# Minibinder design review: plasmid stabilization protein

The target is a plasmid stabilization protein from Actinomycetota, or possibly one domain of it.

Target sequence: MPIEYAPEAAAQLDALEQSADDQTWDAICDVLELIDQHPDSAQARREEITGSNGKRMWKVPVRSPSVDSLAVLWTRGSAGDYVVFVGVMPIAR

Starting binder sequence: SKPTAQEISRRFISLIAKPKNPEAASYLLRAANAVRRGDFEGAEEAAEIVKELSPEFREEIERIQRLIREAQ

Structure prediction before any mutation:
């Protein structure tokens, strides 16, 4: 299934493409590829959260030495998989 | 100066929000990641599919493909 991008996530990616250092950008792209190629994997689904409309969503950390708490949030809809957020997400313990 | 793989990869991703055909976004991502790995043949293949799925991108994709050839 092809992965899609919500408008907000696409805008976040565009901004990060312009501002992120190369190492952080590579890590973002690696996570996006993981979700695109292996959406059923344990790694893509490691942290499940409930979205504002009760929808299942998954949070995947982006490991960056320069940006703390960077993550990708994605979900599965009837039309396919899509990324809903890319950015800094404070993690509640 | 010659374009870097990172610069070319970022150009593919700058289009990811824009395709009317959402399937093209996956091939833009594949092209970007192929370039980052030095797989320029794979990047060219994915870029051709983007042009088929989203003809509105043809000119920009052909510009990026020229950058791929310059980077080699």
């Amino acid at each position: 299934m092809p992965i899609e991008y919500a408008p907000e996530a696409a805008a976040q990616l565009d901004a990060l493409e312009q501002s992120a250092d190369d190492q952080t950008w590579d890590a973002i792209c690696d996570v996006l590829e993981l979700i695109d190629q292996h959406p059923d994997s344990a790694q893509a689904r490691r942290e499940e959260i409930t979205g504002s409309n009760g929808k299942r969503m998954w949070k995947v950390p982006v490991r960056s030495p320069s940006v703390d708490s960077l993550a990708v949030l994605w979900t599965r809809g009837s039309a396919g998989d899509y990324v809903v957020f890319v950015g800094v997400m404070p993690i509640a313990r | 100066s010659k374009p870097t793989a990172q610069e070319i990869s970022r150009r593919f991703i700058s289009l990811i929000a824009k395709p009317k055909n959402p399937e093209a976004a996956s091939y833009l991502l594949r092209a970007a990641n192929a370039v980052r790995r030095g797989d320029f043949e794979g990047a060219e293949e994915a870029a051709e599919i983007v042009k088929e799925l989203s003809p509105e991108f043809r000119e920009e994709i052909e510009r990026i493909q020229r950058l791929i050839r310059e980077a080699q």

All structures and binding effects here are computed rather than measured, and may be mistaken.

## Variant 1

The binder mutations p.Arg10Met + p.Leu29Val + p.Arg37Met are disfavored by the calculation relative to the starting design, the first template. Originally, Arg10 on helix 1 and Arg37 on helix 2 form salt bridges with target Asp22 and Glu33, respectively, while Leu29 lies against target Leu32 and Asp36. The variant cannot be placed reliably on the target. Losing positive charge opposite an acidic surface is a plausible cause, but the shorter valine may also contribute.

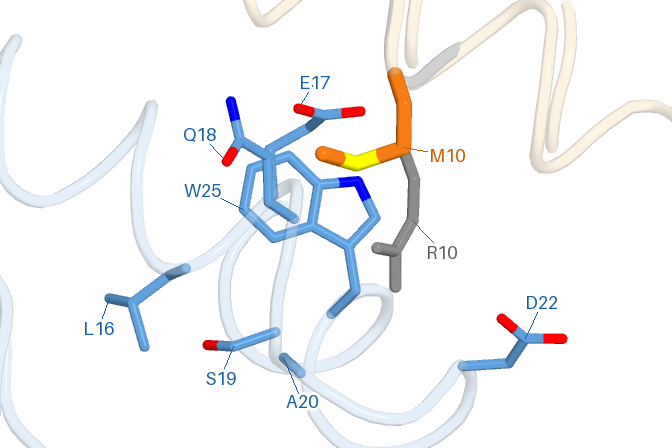
Close-up of p.Arg10Met laid onto the template's pose, with the old side chain gray, the new one orange, and target residues including Glu17, Asp22 and Trp25 blue. These views use one predicted model apiece and draw its polar contacts as dashes; the text goes by what most predictions agree on, which may be fewer bonds.

## Variant 2

With p.Ala32Ser, the design is predicted to bind worse. Binder Ala32, on helix 2, has no consistent target partner, and the serine variant yields no dependable pose. The contacts do not explain the cost of this added hydroxyl.

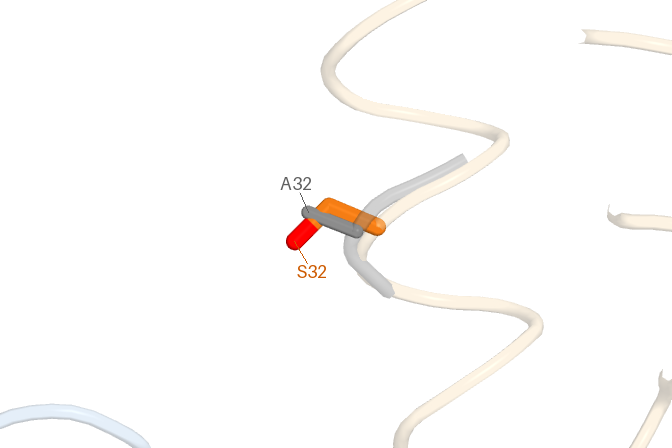
The p.Ala32Ser site, with no target residue near enough to draw.

## Variant 3

The mutation p.Pro22His is predicted to be harmful. Binder Pro22 sits early in helix 2, against target Glu4. Proline often suits the start of a helix, so a larger, more flexible histidine may unsettle this region, although its pose is too uncertain to tell.

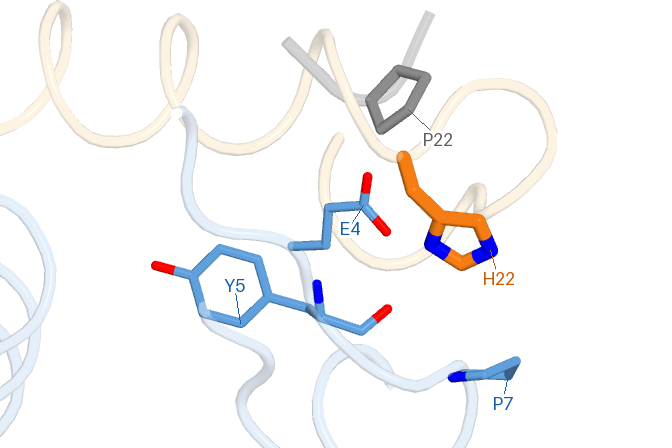
The p.Pro22His site beside target Glu4, Tyr5 and Pro7.

## Variant 4

The calculation favors p.Ala32Ser + p.Asn33His + p.Glu60Asp, which becomes the template. Where binder Asn33 rests against target Glu33, His33 hydrogen-bonds to target Asp26 and meets Cys29. Binder Ser32 grazes target Trp25, and position 60, on helix 4, has no consistent target contact before or after.

The binder also shifts. Its Ser9 gains a hydrogen bond to target Glu17, and its Arg10 and Ile13 reach target Gln18 and Asp14. In exchange, binder Gln6 leaves target Asp22, and Arg10 gives up its hydrogen bonds to the target backbone. Since p.Ala32Ser alone is disfavored, the gain appears to need at least one accompanying mutation. His33 is a plausible contributor, but no variant isolates it.

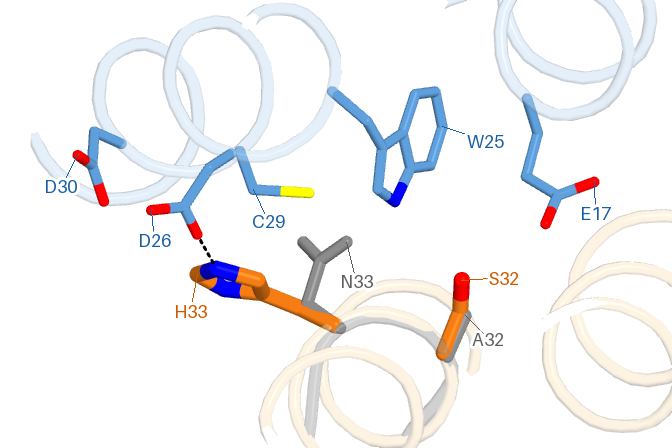
The p.Asn33His + p.Ala32Ser sites near target Trp25, Asp26 and Cys29, with the old binder laid onto the new pose.

## Variant 5

Compared with this new template, p.Arg30Pro + p.Ser32Arg + p.Arg36Val is predicted to bind worse. Binder Arg32 gains salt bridges to target Asp26, Asp30 and Glu33. However, binder Arg36's bridges to target Glu17 and Asp22 disappear, and valine only brushes target Asp26. Binder position 30 stays peripheral, though proline there may strain helix 2. The pose shifts, undoing the helix 1 gains of variant 4. New salt bridges do not guarantee a better prediction.

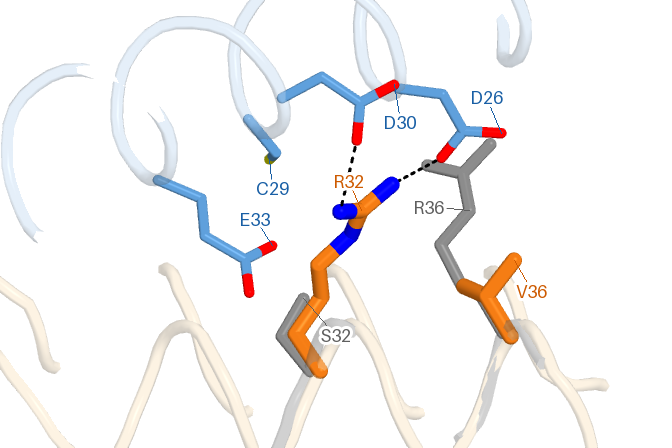
The p.Arg36Val + p.Ser32Arg sites near target Asp26, Asp30 and Glu33, with the old binder laid onto the new pose.

## Variant 6

The pair p.Ile16Phe + p.Ser32Lys is strongly disfavored by the calculation. In the template, Ile16 on helix 1 contacts target Ala10, and Ser32 just reaches target Trp25. No reliable complex emerges for the variant. Both replacements are larger and could crowd the interface, but their effects cannot be separated.

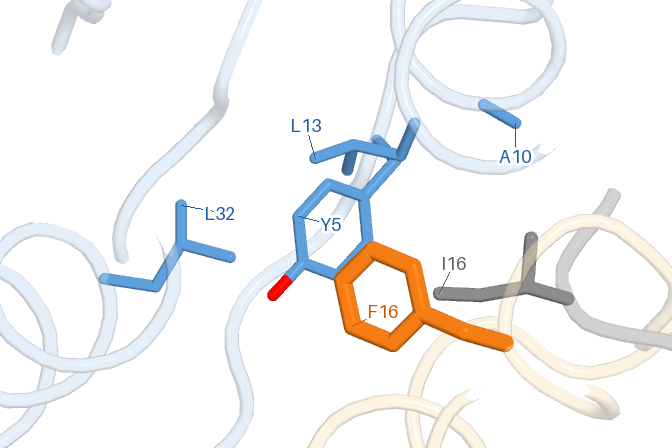
The p.Ile16Phe site among target Tyr5, Ala10, Leu13 and Leu32.

## Variant 7

Combining p.Ala17Ile + p.Arg36Trp is predicted to be very harmful. Binder Ala17, in a loop, only skims target Ala10, whereas binder Arg36 pairs with target Glu17 and Asp22 and lies against Trp25. The variant's placement is unresolved. Tryptophan cannot form those salt bridges, making it the likelier culprit, though the bulkier loop residue may matter too.

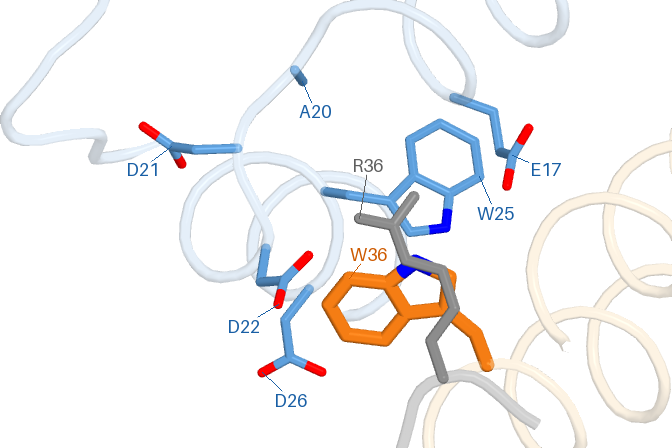
The p.Arg36Trp site facing target Glu17, Asp22 and Trp25.

## Variant 8

On its own, p.Arg36Lys gives a design predicted to bind far worse. No trustworthy pose remains, even though the positive charge is preserved. Arginine's broad, flat guanidinium group can donate hydrogen bonds in several directions. Lysine's single amino group probably cannot engage target Glu17, its backbone and Asp22 together, suggesting that this site needs shape as well as charge.

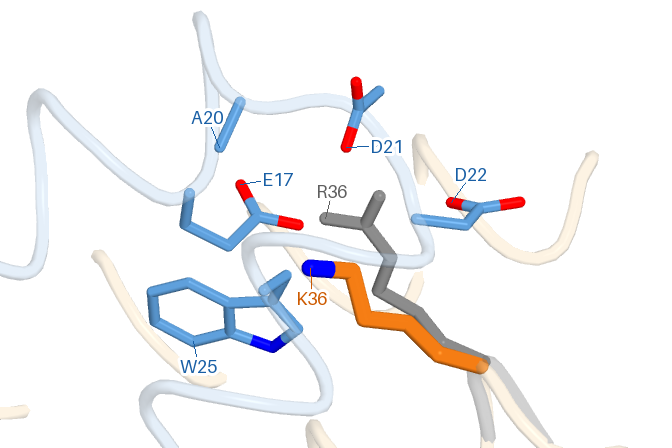
The p.Arg36Lys variant laid onto the template's pose, near target Glu17, Ala20, Asp22 and Trp25.

## Variant 9

The calculation strongly disfavors p.Ser26Arg + p.Arg36Met. Binder Ser26, on helix 2, hydrogen-bonds to the backbone of target Ile3 in the template, and arginine may be too large there. Methionine keeps some of Arg36's length without the charge that suits target Glu17 and Asp22. The variant has no well-defined pose, and either mutation could be responsible.

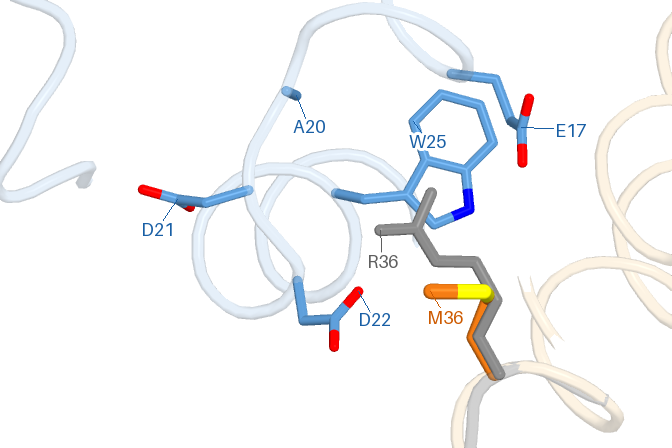
The p.Arg36Met site laid onto the template's pose, near target Glu17, Asp22 and Trp25.

## Variant 10

With p.Phe12Leu + p.Phe57Leu, the design is predicted to bind far better and becomes the template. Neither binder position, on helices 1 and 4 respectively, has a consistent target contact before or after. The gains appear elsewhere: binder Ser9 settles against target Glu17, Ser32 hydrogen-bonds to target Trp25, and Arg36 adds a hydrogen bond to the backbone of target Ala20. Smaller hydrophobic side chains may let the helices repack and present these residues better. That is an inference, and the credit belongs to the pair.

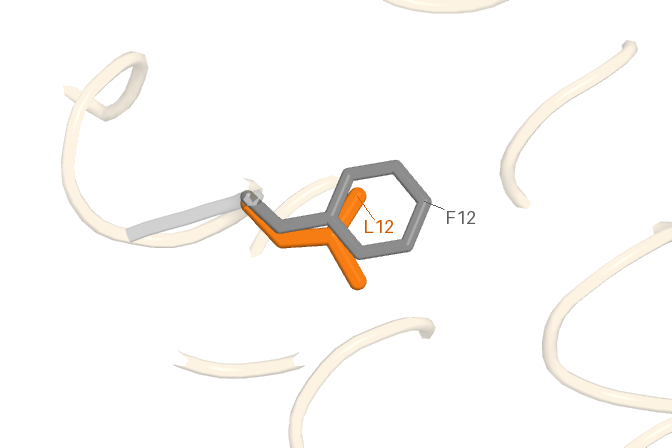
The p.Phe12Leu site, with no target residue within drawing range.

## Variant 11

Introducing p.Ala25Phe is predicted to do substantial harm. Binder Ala25, on helix 2, places its methyl group against target Tyr5. The phenylalanine variant cannot be positioned with any certainty, probably because this close approach leaves no room for another ring.

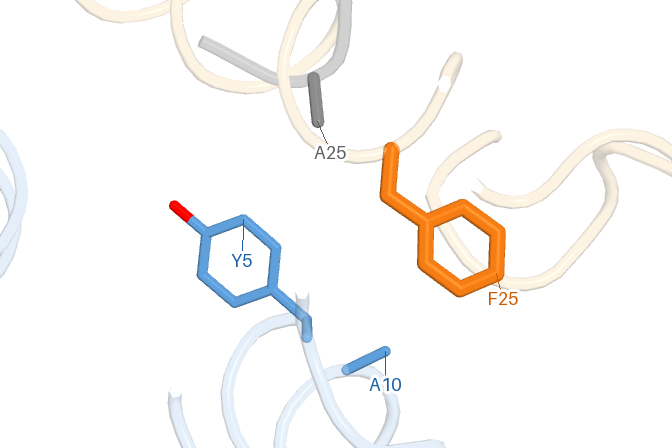
The p.Ala25Phe site next to target Tyr5 and Ala10.

## Variant 12

The combination p.Gln6Glu + p.Ser9Glu + p.His33Arg is heavily disfavored by the calculation. On helix 1, Gln6 hydrogen-bonds to the backbone of target Glu17 and Gln18, whereas Glu6 makes only glancing contact. Binder Glu9 gains a hydrogen bond to target Trp25, but replaces serine's bond to target Glu17 with a close approach of negative charges.

Binder Arg33 forms salt bridges with target Asp26, Asp30 and Glu33, yet binder Ser32 loses its bond to target Trp25 and Arg36 loses its bonds to the target backbone. Repulsion and lost hydrogen bonds plausibly outweigh the new pairings.

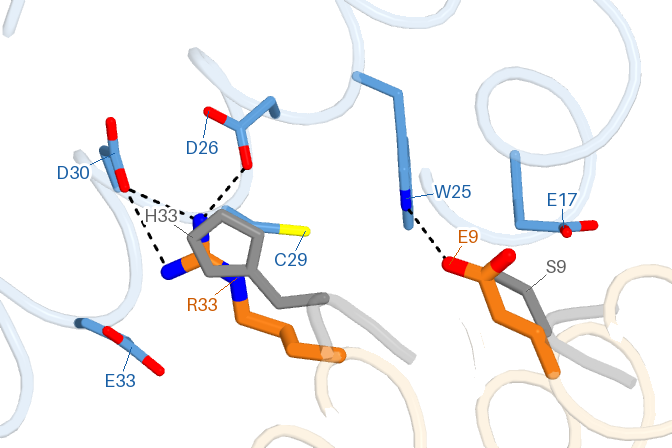
The p.His33Arg + p.Ser9Glu sites with target Glu17, Trp25, Asp26, Asp30 and Glu33.

## Variant 13

The p.Ile13Val variant is predicted to bind much worse. Binder Ile13, on helix 1, nestles against target Leu13, Glu17 and Trp25. Valine keeps these neighbors and adds target Asp14, while binder Ser26 loses a hydrogen bond to target Asp36. The smaller side chain may fill the site less well, but the contacts do not fully explain so large an effect.

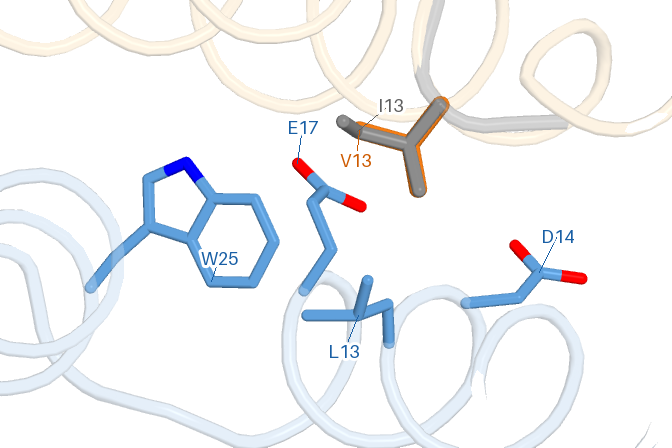
The p.Ile13Val site among target Leu13, Asp14, Glu17 and Trp25.

## Variant 14

Together, p.Gln6Ala + p.Ser9Leu + p.His33Arg are predicted to be very harmful. Alanine and leucine cannot reproduce the side-chain hydrogen bonds that binder Gln6 and Ser9 make around target Glu17. The variant also replaces His33, which bonds to target Asp26 and Glu33, and no credible pose results. Variant 12 shares p.His33Arg, so neither outcome can be assigned to helix 1 alone.

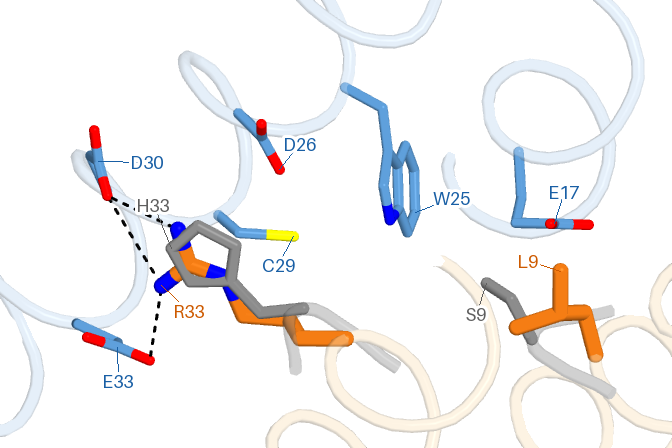
The p.His33Arg + p.Ser9Leu sites with target Glu17, Trp25, Asp26 and Glu33.

## Variant 15

For p.Ser14Val + p.Glu23Arg, the prediction is far worse binding. Binder position 14, on helix 1, still grazes target Asp14, and position 23, on helix 2, still rests on target Pro2. These unchanged contacts leave the result unexplained.

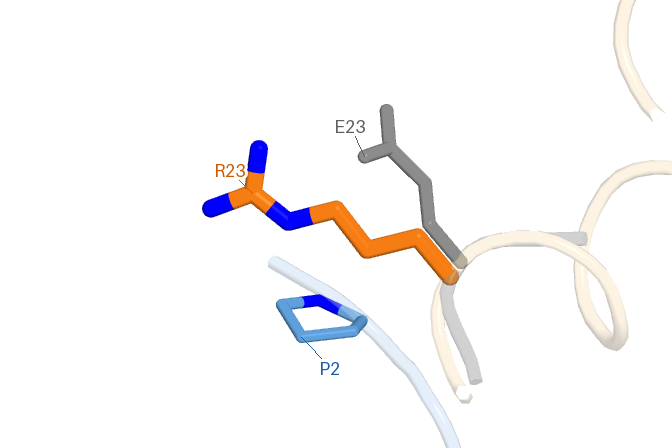
The p.Glu23Arg site beside target Pro2.

## Variant 16

The mutation p.Ala25Ser is predicted to be helpful and joins the template. Like alanine, binder Ser25 sits against target Tyr5. Set beside the phenylalanine result, this suggests that the site accepts small side chains. No new hydrogen bond appears, so the reason for serine's advantage is unclear.

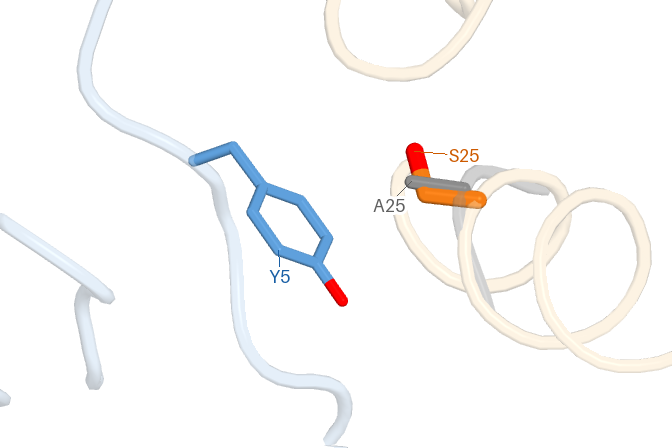
The p.Ala25Ser site beside target Tyr5.

## Variant 17

The calculation strongly disfavors p.Ile16Ser. Binder Ile16 covers a hydrophobic patch formed by target Tyr5, Ala10 and Leu13, whereas serine offers only a hydrogen bond to that tyrosine. The pose shifts: binder Gln6 and Ser9 lose their bonds around target Glu17 and turn to target Asp22 and Trp25, respectively. The new polar contacts seem a poor substitute for burying a nonpolar surface.

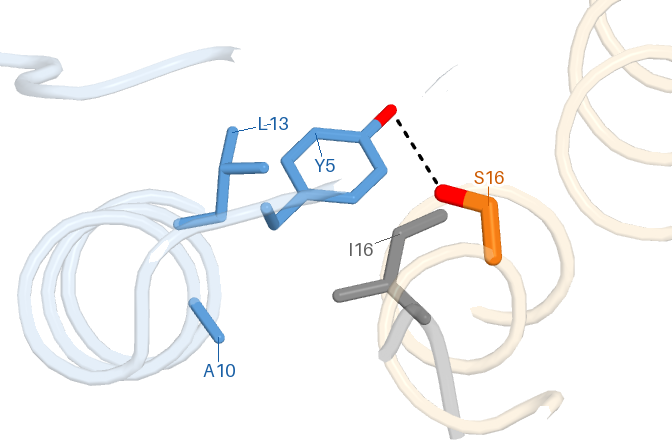
The p.Ile16Ser site facing target Tyr5, Ala10 and Leu13.

## The resulting design

Variant 16 is the best overall and is predicted to bind far better than the start, with a confidently modelled interface. It carries p.Phe12Leu + p.Ala25Ser + p.Ala32Ser + p.Asn33His + p.Phe57Leu + p.Glu60Asp.

Final binder sequence: SKPTAQEISRRLISLIAKPKNPEASSYLLRASHAVRRGDFEGAEEAAEIVKELSPELREDIERIQRLIREAQ

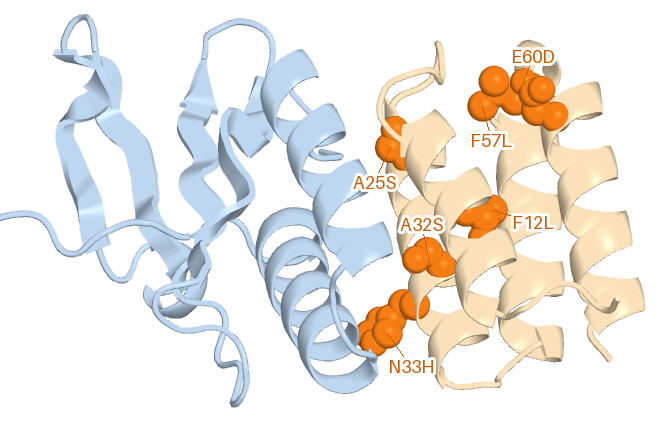
The final complex, with the target pale blue, the binder pale orange, and side chains that differ from the start as orange spheres.

## What this target wants from a binder

The predictions favor hydrophobic packing bordered by well-placed polar groups. On the binder, that means isoleucine at 13 against target Leu13 and Trp25, isoleucine at 16 over target Tyr5, Ala10 and Leu13, and a small residue, preferably serine, at 25. Binder Pro22 and Leu29 extend the packing toward target Pro2 and Leu32.

Among polar positions, the clearest preference is arginine at binder 36, facing target Glu17 and Asp22. The favored design also uses binder Gln6 and Ser9 to hydrogen-bond around target Glu17, Ser32 to reach target Trp25, and His33 to reach target Asp26 and Glu33. Support for these comes from combined mutations, as it does for the leucines at binder 12 and 57, which appear to act indirectly.

The calculations argue against replacing binder Arg36, even with lysine, shrinking either isoleucine, or putting a bulky ring at 25. More tentatively, they discourage acidic side chains near target Glu17 and proline in the middle of helix 2. Although the target surface is acidic, every variant that introduces an arginine or lysine is disfavored, so charge complementarity alone is a poor guide to predicted binding.